# Fitting an antibody to a strand-rich face of a transcription elongation factor

How does an antibody grip a surface that mixes exposed backbone, positive charge and small greasy patches? Backbone groups need well-aligned hydrogen bonds, charges need compensation, and hydrocarbon needs a close fit. This site, on a transcription elongation factor from an unclassified Candidatus Bathyarchaeota archaeon, poses all three problems.

Target sequence: MGRKRQKVVKIIKKKLPDQYLCPNCGMNTVGIVLHPNEGLARIICSNCSLKQQFPVPENTGPVDAYCIFVDKYYGAQEPPKQ

Starting antibody Fv: VH: EVKLLESGPGLVQPSQTLSLTCTVSGFSLTSYDVSWVRQPPGKGLEWIAAIDIFGNTFYNSALKSRLSINRDTSKSQVFLKMNSLQTEDTAIYFCTRGEPTSDLAYWGPGTMVTVSS VL: DIQMTQSPPSLSASLGDKVTITCQASQDIYEELAWYQQKPGKAPRQLIRYTSKLDLGTPSRFSGSGSGRDFSFSISNVASEDIASYYCLQEYIGDTFGAGTKLEIK

The two are predicted to dock like this:
């Protein structure tokens, strides 16, 4: 009864991670790979092959890692006034 | 144990199409990228193509119009085709596997391809 | 495309010397650079990843440094088994090798 739906859900969720905007090529093709035991994250753009790895704080999630990457790509920016 | 093994025709004639196979073991093609790198005799290394864990393909821009990379994940094989061979395409062809922090971490022993009349 | 300019193309050293090889990228590649050793007749072997991180089994007399566009690779206390060609690889956008440096022992 739920086998067809379970198979599709497992396959889709395991095979298609969230994808983010690539600042180099403009496509939504950036994936985030986390390596918590080494305190690293790596971004990989599947369209232009942009790749960058960088240190991340403990318990950093994919969205936070992506934000760190974008800040590195554009360089340090002054924080906006609150 | 991670292993990669290239196979190919050895000798081919100009204008023909090169077909190379990389057979891998010890890992899944859905978990690691595979690349092709070549080296003409006495010369340096040249990265030429890659296929990622999702099947997206990447090519050296100077060779892109002549290259095609594909895979069969169920057979643990990656295929490289190169059209319109010339003598300058004579080289040892290596397949390589990436890992999360490095693109070309494991290497096969390479296969020699000679393009000659 | 990113070009890598590797210098020198060849290098002759005595046993025990320190040698240094450089690579310059045509644009900022941050720390996305690896170093490879290739002994005659063999496949290349990765020695260093992420500019300075030694791969497992790489002797500590090998080192890498740099960032941005300028990178260095050094062998301290050169030994006869270090006779090889050495290549840098940028991994930031696509993959591009330097032209290589042939190390000979005199």

All structures and binding effects here are computed, not measured. Numbering runs sequentially along each chain. Antibody residues are marked VH or VL, and unmarked residues belong to the target. Each trial is compared with the reference, the best design so far.

## VL Glu32→Gln

In CDR-L1, VL Glu32 lies against Gln52 and Gln53 and hydrogen-bonds to the Gln53 backbone. Does predicted binding drop with this mutation?

No, it climbs, and VL Gln32 joins the reference. It keeps the Gln52 contact and bonds to the Lys51 backbone instead. The pose shifts, bringing CDR-H2 against Val33 and Ser46 while two other hydrogen bonds to Gln53 disappear. An amide can donate as well as accept hydrogen bonds, which may suit exposed backbone better than a carboxylate.

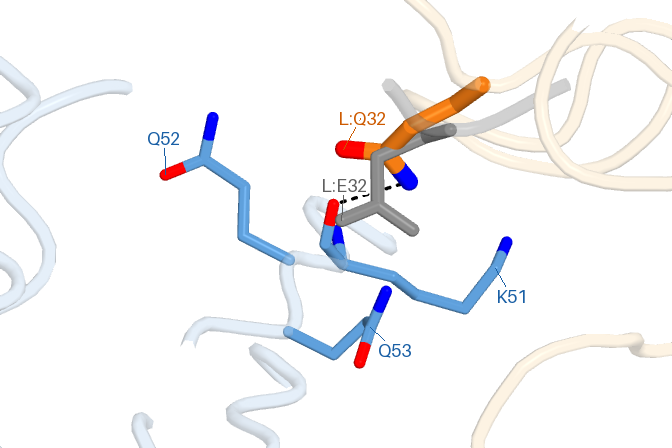
VL Glu32→Gln beside Lys51, Gln52 and Gln53, with the old side chain gray, the new one orange and target residues blue. Here and below, any dashes link polar atoms that lie close in one sampled model; the text counts only contacts that most of the models share.

## VH Asp103→Phe

VH Asp103, in CDR-H3, forms salt bridges with Arg42 and Lys51 and rests against the lysine. Does the variant retain less predicted affinity than the reference?

Yes, it retains less. The ring finds no stable partner, and the antibody loses backbone hydrogen bonds to both basic residues. Removing their counter-charge probably explains the loss.

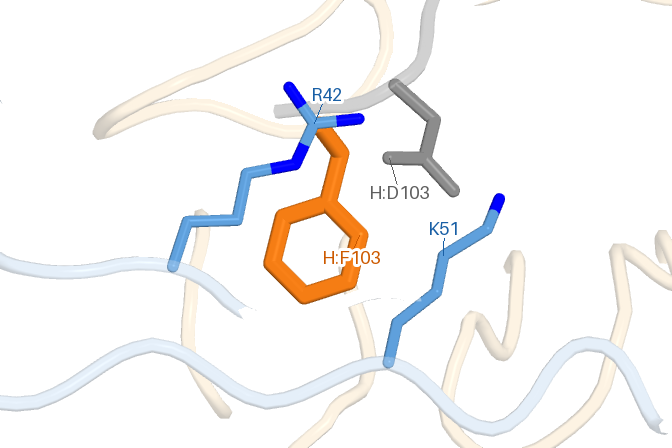
VH Asp103→Phe with Arg42 and Lys51.

## VH Thr101→Ser / VL Ile93→His

VH Thr101 only grazes Leu40 and Gln53, while VL Ile93, in CDR-L3, sits against Leu50. Is this variant predicted to be worse at binding?

Yes, far worse. The serine stays just as distant. The histidine touches Ser49 and Leu50 and bonds to the Cys48 backbone, but the backbone bond from VL Glu91 to Lys51 goes. A polar ring may suit the leucine poorly, though the two mutations cannot be separated.

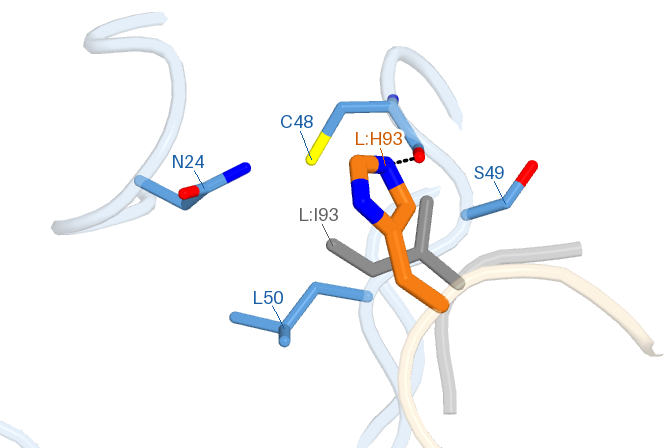
VL Ile93→His with Asn24, Cys48, Ser49 and Leu50.

## VL Tyr92→Phe / VL Ile93→Leu

VL Tyr92 contacts Leu50 and Gln52 and pairs backbone to backbone with Lys51, while VL Ile93 also contacts Leu50. Is predicted binding better, worse or the same?

Much worse. No reliable pose emerges, so contacts cannot explain the result. Losing a hydroxyl, moving a branch point, or both may unsettle CDR-L3.

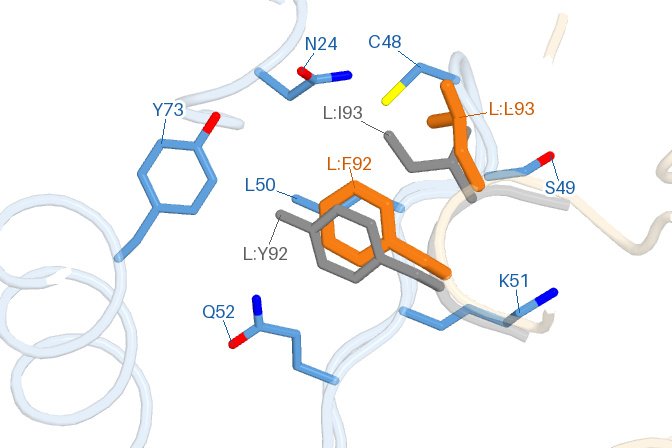
VL Tyr92→Phe / VL Ile93→Leu near target residues including Leu50, Lys51 and Gln52.

## VL Ile93→Asn

Here VL Ile93, the partner of Leu50, changes alone. Is the antibody expected to be a worse binder?

Yes, it is expected to bind far worse, and its placement is again uncertain. A small polar amide is probably a poor substitute for hydrocarbon beside a leucine.

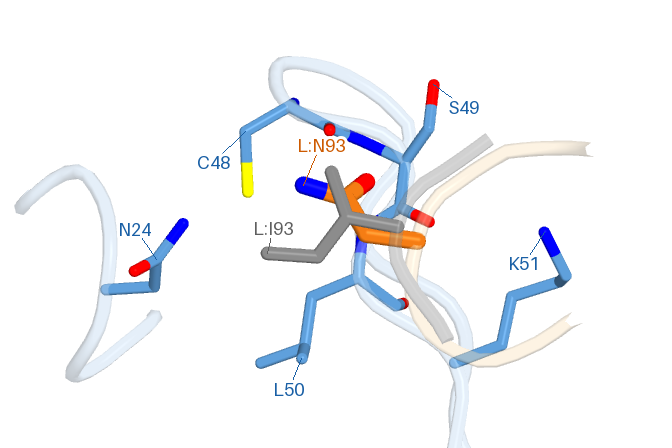
VL Ile93→Asn, laid onto the earlier pose, with Asn24 and Cys48 through Lys51.

## VH Ile53→Phe

VH Ile53, in CDR-H2, leans on Val33. Is an aromatic ring here bad news for predicted binding?

Yes, binding suffers in the model. The ring still meets Val33. Elsewhere, VL Tyr50 regains its bond to the Gln53 backbone and VL Tyr92 leaves Gln52, so the rigid bulk may nudge the whole antibody.

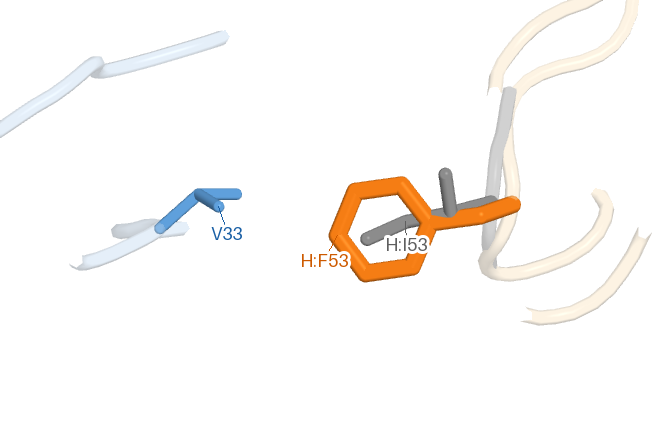
VH Ile53→Phe beside Val33.

## VH Ile53→Met

The same Val33 contact now meets a flexible, unbranched side chain in place of isoleucine. Does predicted binding drop?

No, it holds about steady, and the reference keeps VH Ile53. Methionine also reaches Val33, suggesting that this spot accepts aliphatic shapes more readily than a ring.

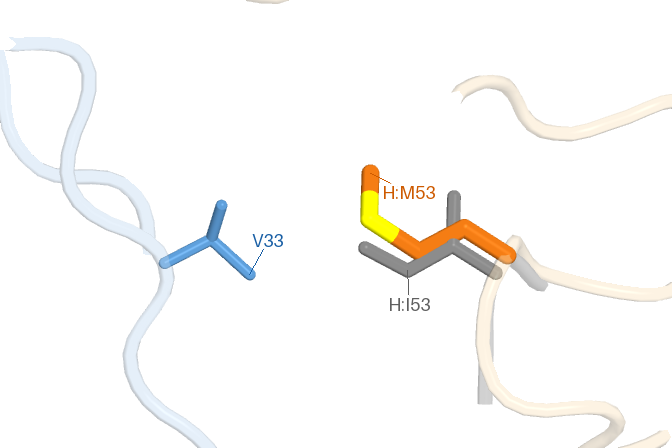
VH Ile53→Met beside Val33.

## VH Thr101→Leu / VL Tyr30→Phe

VH Thr101 scarcely reaches Leu40 and Gln53, and VL Tyr30 rests on Ala76 in a target helix. Does this pair retain less predicted affinity?

No, it holds more, and both mutations enter the reference. VH Leu101 packs against Leu40 and Gln53, and its backbone bonds to Gln53. VL Phe30 covers Lys72 as well as Ala76. VL Gln32 and VL Tyr50 gain bonds to the Gln53 backbone, although a few contacts fade, including that of VH Ile53 with Val33. Fuller nonpolar packing probably helps, but neither mutation can claim the credit alone.

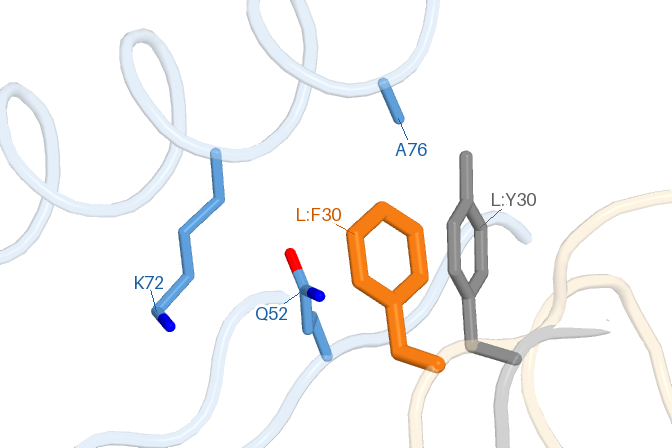
VL Tyr30→Phe with Gln52, Lys72 and Ala76.

## VH Asp103→Gln

VH Asp103 still bridges Arg42 and Lys51. Is a neutral, polar replacement predicted to be worse at binding?

Yes, it is worse. Glutamine lies against Lys51 but forms neither salt bridge. Polarity alone apparently cannot replace the charge.

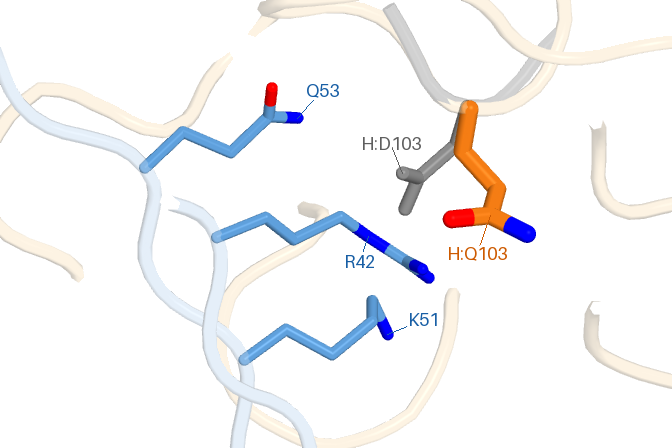
VH Asp103→Gln with Arg42, Lys51 and Gln53.

## VH Leu101→Ser / VL Gln32→Asn

VH Leu101 covers Leu40 and Gln53, while VL Gln32 touches Gln52 and bonds to the backbone of Lys51 and Gln53. Does the pair make predicted binding better, worse or the same?

Far worse. Both new side chains merely brush their former partners. VL Phe30 also leaves Lys72, and VL Tyr50 loses its Gln53 bond. Insufficient reach is the likely cause, at either position or both.

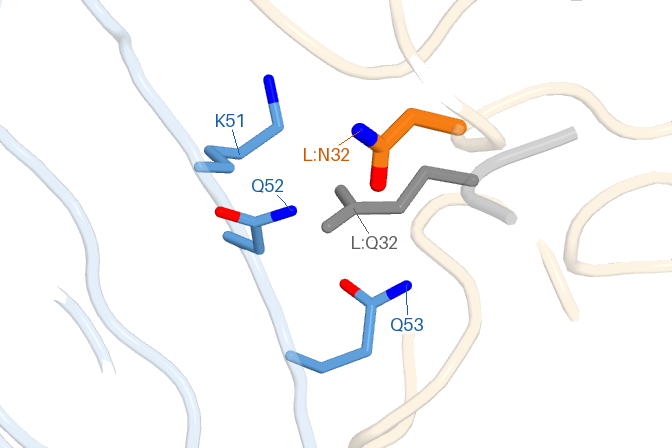
VL Gln32→Asn with Lys51, Gln52 and Gln53.

## VL Asp95→Pro

VL Asp95, in CDR-L3, supplies another salt bridge to Lys51. Is the proline variant expected to be a worse binder than the reference?

Yes, it should bind worse. Proline makes no lasting contact, the backbones of VL Glu91 and VL Gly94 release Lys51, and VH Asp103 loses Arg42. Both the missing charge and the constrained loop could contribute.

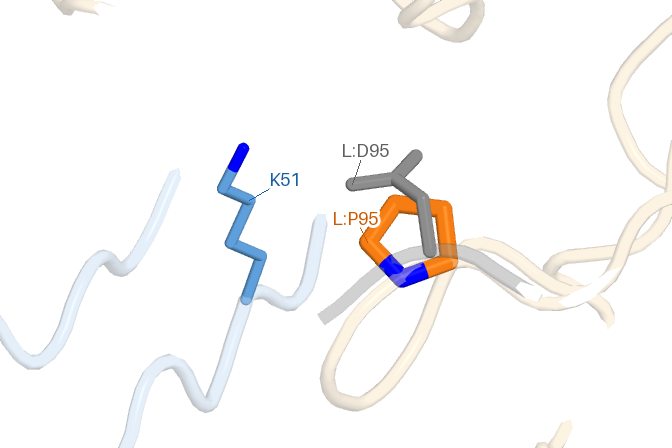
VL Asp95→Pro beside Lys51.

## VL Ile93→Tyr

VL Ile93 has Leu50 as its only close partner. Is tyrosine bad news for predicted binding?

Yes, modelled binding suffers badly. The ring spreads across Cys48, Ser49 and Leu50, but VL Glu91 loses its bond to Lys51 and VH Asp103 its bridge to Arg42. The extra surface seems to come at the expense of the surrounding polar network.

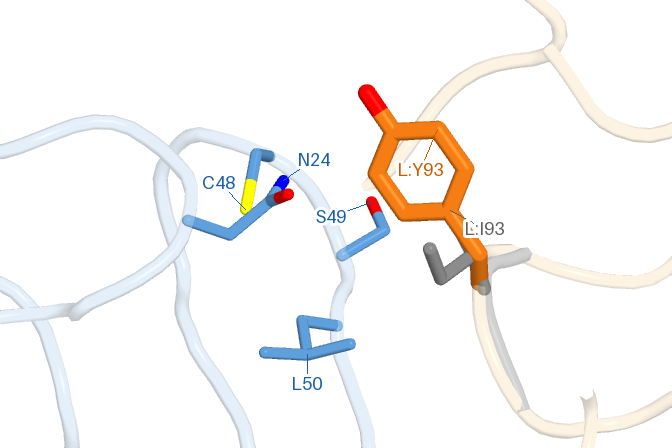
VL Ile93→Tyr with Asn24, Cys48, Ser49 and Leu50.

## VL Ile93→Phe

Now a ring without a hydroxyl replaces VL Ile93 against Leu50. Does predicted binding drop?

Yes, it drops, though less steeply than with tyrosine. Phenylalanine touches the same three residues, and VL Gln32 loses its Gln53 bond. Being nonpolar appears insufficient without the right shape.

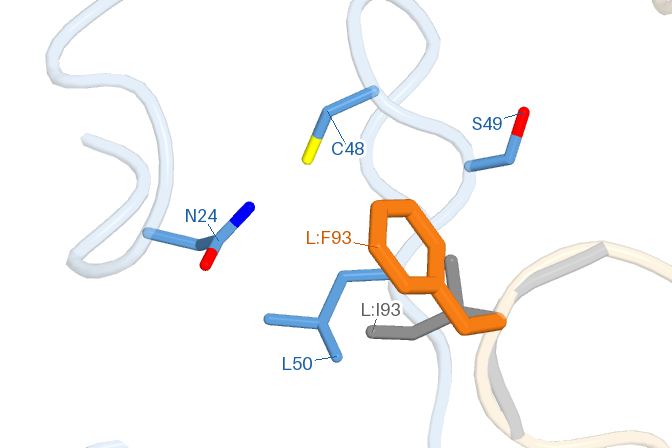
VL Ile93→Phe with Asn24, Cys48, Ser49 and Leu50.

## VL Phe30→Tyr / VL Tyr92→Phe

VL Phe30 lies on Lys72 and Ala76, while VL Tyr92 touches Leu50 and pairs with the Lys51 backbone. Does moving the hydroxyl from one ring to the other leave less predicted affinity?

Yes, much less. VL Tyr30 keeps its packing and adds bonds to the backbone of both helix residues. VL Phe92, however, trades Leu50 and Lys51 for Gln52, Lys72 and Ala76, and VH Asp103 loses Arg42. Broken strand pairing may be responsible, but neither mutation is tested alone.

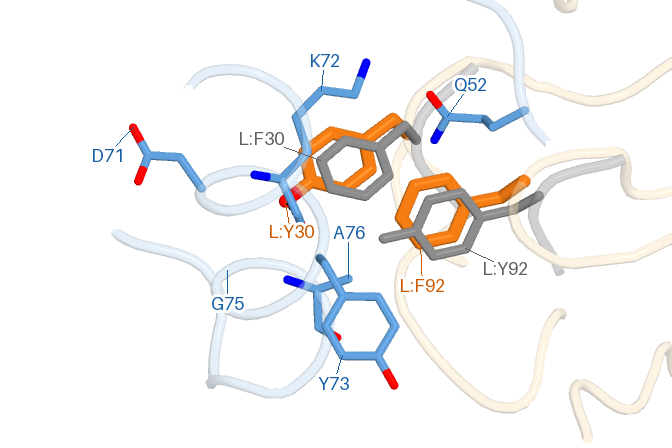
VL Phe30→Tyr / VL Tyr92→Phe near Gln52, Lys72 and Ala76, with the old binder laid onto the new pose.

## VH Leu101→Phe

VH Leu101 packs against Leu40 and Gln53, with a backbone bond to the latter. Is phenylalanine predicted to be worse at binding?

Yes, it is worse. These contacts survive, and nearby loops add packing, but VH Asp103 loses Arg42 and VL Gln32 loses its Gln53 bond. The larger ring may push polar partners out of alignment.

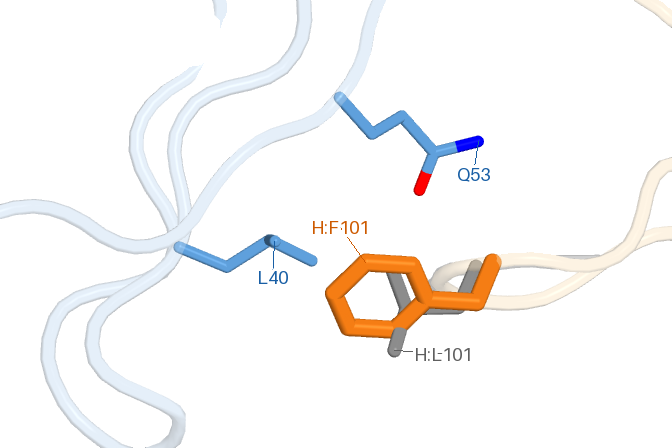
VH Leu101→Phe with Leu40 and Gln53.

## VH Asp103→Pro

Proline takes the place of the aspartate that bridges Arg42 and Lys51. Is predicted binding better, worse or the same?

Far worse. Proline has no consistent target contact, VL Gln32 and VL Tyr50 lose their bonds to the Gln53 backbone, and VL Phe30 leaves Lys72. Every replacement tried here removes the charge, and proline probably distorts CDR-H3 as well.

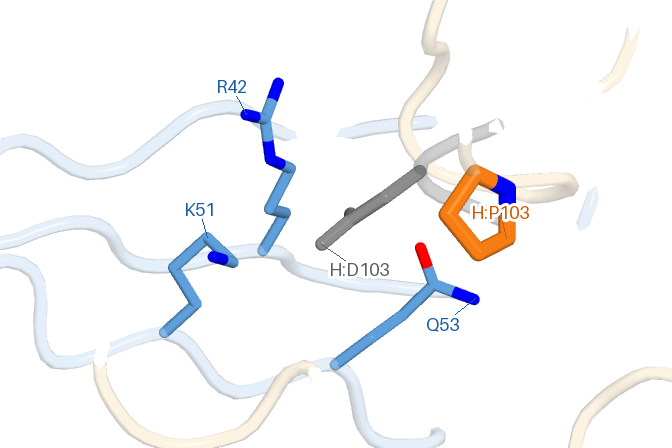
VH Asp103→Pro with Arg42, Lys51 and Gln53.

## VL Ile93→Thr

Threonine shares the branching of VL Ile93, which rests on Leu50, but is smaller and polar. Is the variant expected to be a worse binder?

Yes, it is expected to bind far worse. Threonine abandons Leu50 to touch Gln52 and bond to the Lys51 backbone, a bond that VL Gln32 loses. Contacts rearrange in both chains, suggesting that isoleucine helps hold the antibody in register.

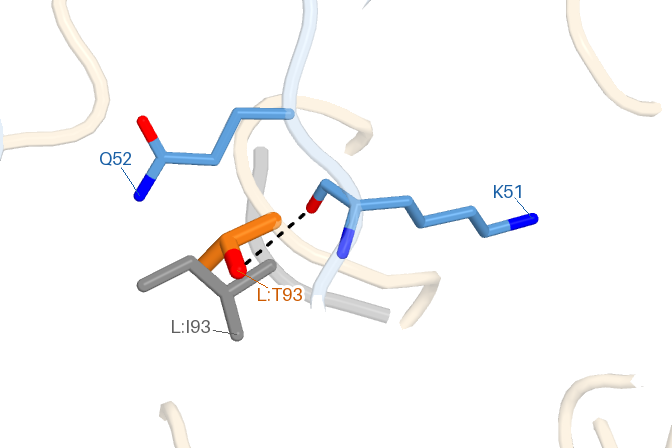
VL Ile93→Thr with Lys51 and Gln52, the old binder laid onto the new pose.

## VH Asn56→Gln

VH Asn56, in CDR-H2, touches Ser46 in a target loop. Is a longer amide bad news for predicted binding?

No, good news: predicted binding rises, and VH Gln56 joins the reference. It hydrogen-bonds to Ser46, and nearby VH Phe54 gains contact with Lys15. The extra methylene probably brings the amide within bonding reach.

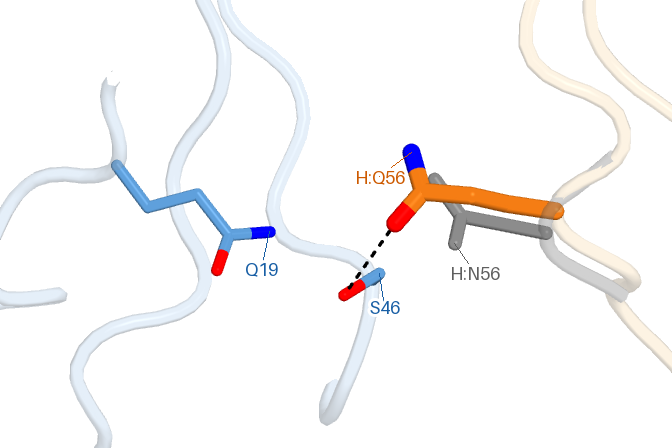
VH Asn56→Gln with Gln19 and Ser46.

## What this target wants

The best design carries VH Asn56→Gln / VH Thr101→Leu / VL Tyr30→Phe / VL Glu32→Gln. It is predicted to bind far better than the starting antibody, with a confidently modelled interface.

Its sequence: VH: EVKLLESGPGLVQPSQTLSLTCTVSGFSLTSYDVSWVRQPPGKGLEWIAAIDIFGQTFYNSALKSRLSINRDTSKSQVFLKMNSLQTEDTAIYFCTRGEPLSDLAYWGPGTMVTVSS VL: DIQMTQSPPSLSASLGDKVTITCQASQDIFEQLAWYQQKPGKAPRQLIRYTSKLDLGTPSRFSGSGSGRDFSFSISNVASEDIASYYCLQEYIGDTFGAGTKLEIK

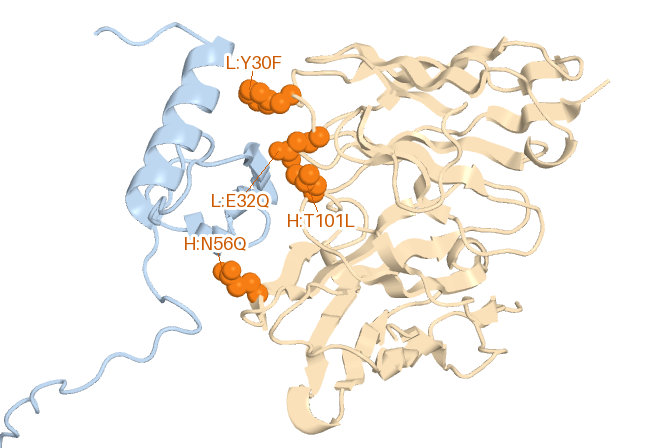
The whole final complex, with the target pale blue, the binder pale orange and side chains that differ from the start as orange spheres.

The predictions favor a binder that follows the strand from Ser49 to Gln53. VL Tyr92 and VL Gly94 pair with its backbone, supported by VL Tyr50 and a full-length glutamine at VL 32. They also favor acids at VH 103, facing Arg42 and Lys51, and at VL 95, facing Lys51. VH Asp33 adds another bridge to Arg42 in the final model.

Around this polar core, the predictions favor closely sized side chains: isoleucine at VL 93 against Leu50, leucine at VH 101 against Leu40 and Gln53, and glutamine at VH 56 reaching Ser46. Phenylalanine at VL 30 covers Lys72 and Ala76, although its benefit is seen only together with VH Leu101.

They disfavor removing the acids at VH 103 or VL 95, putting polar or aromatic residues at VL 93, and placing phenylalanine at VH 53 or VH 101. Combinations that shorten VL Gln32 or replace VL Tyr92 also fare poorly. On this surface, added packing seems to pay only when the main hydrogen bonds and salt bridges stay in place.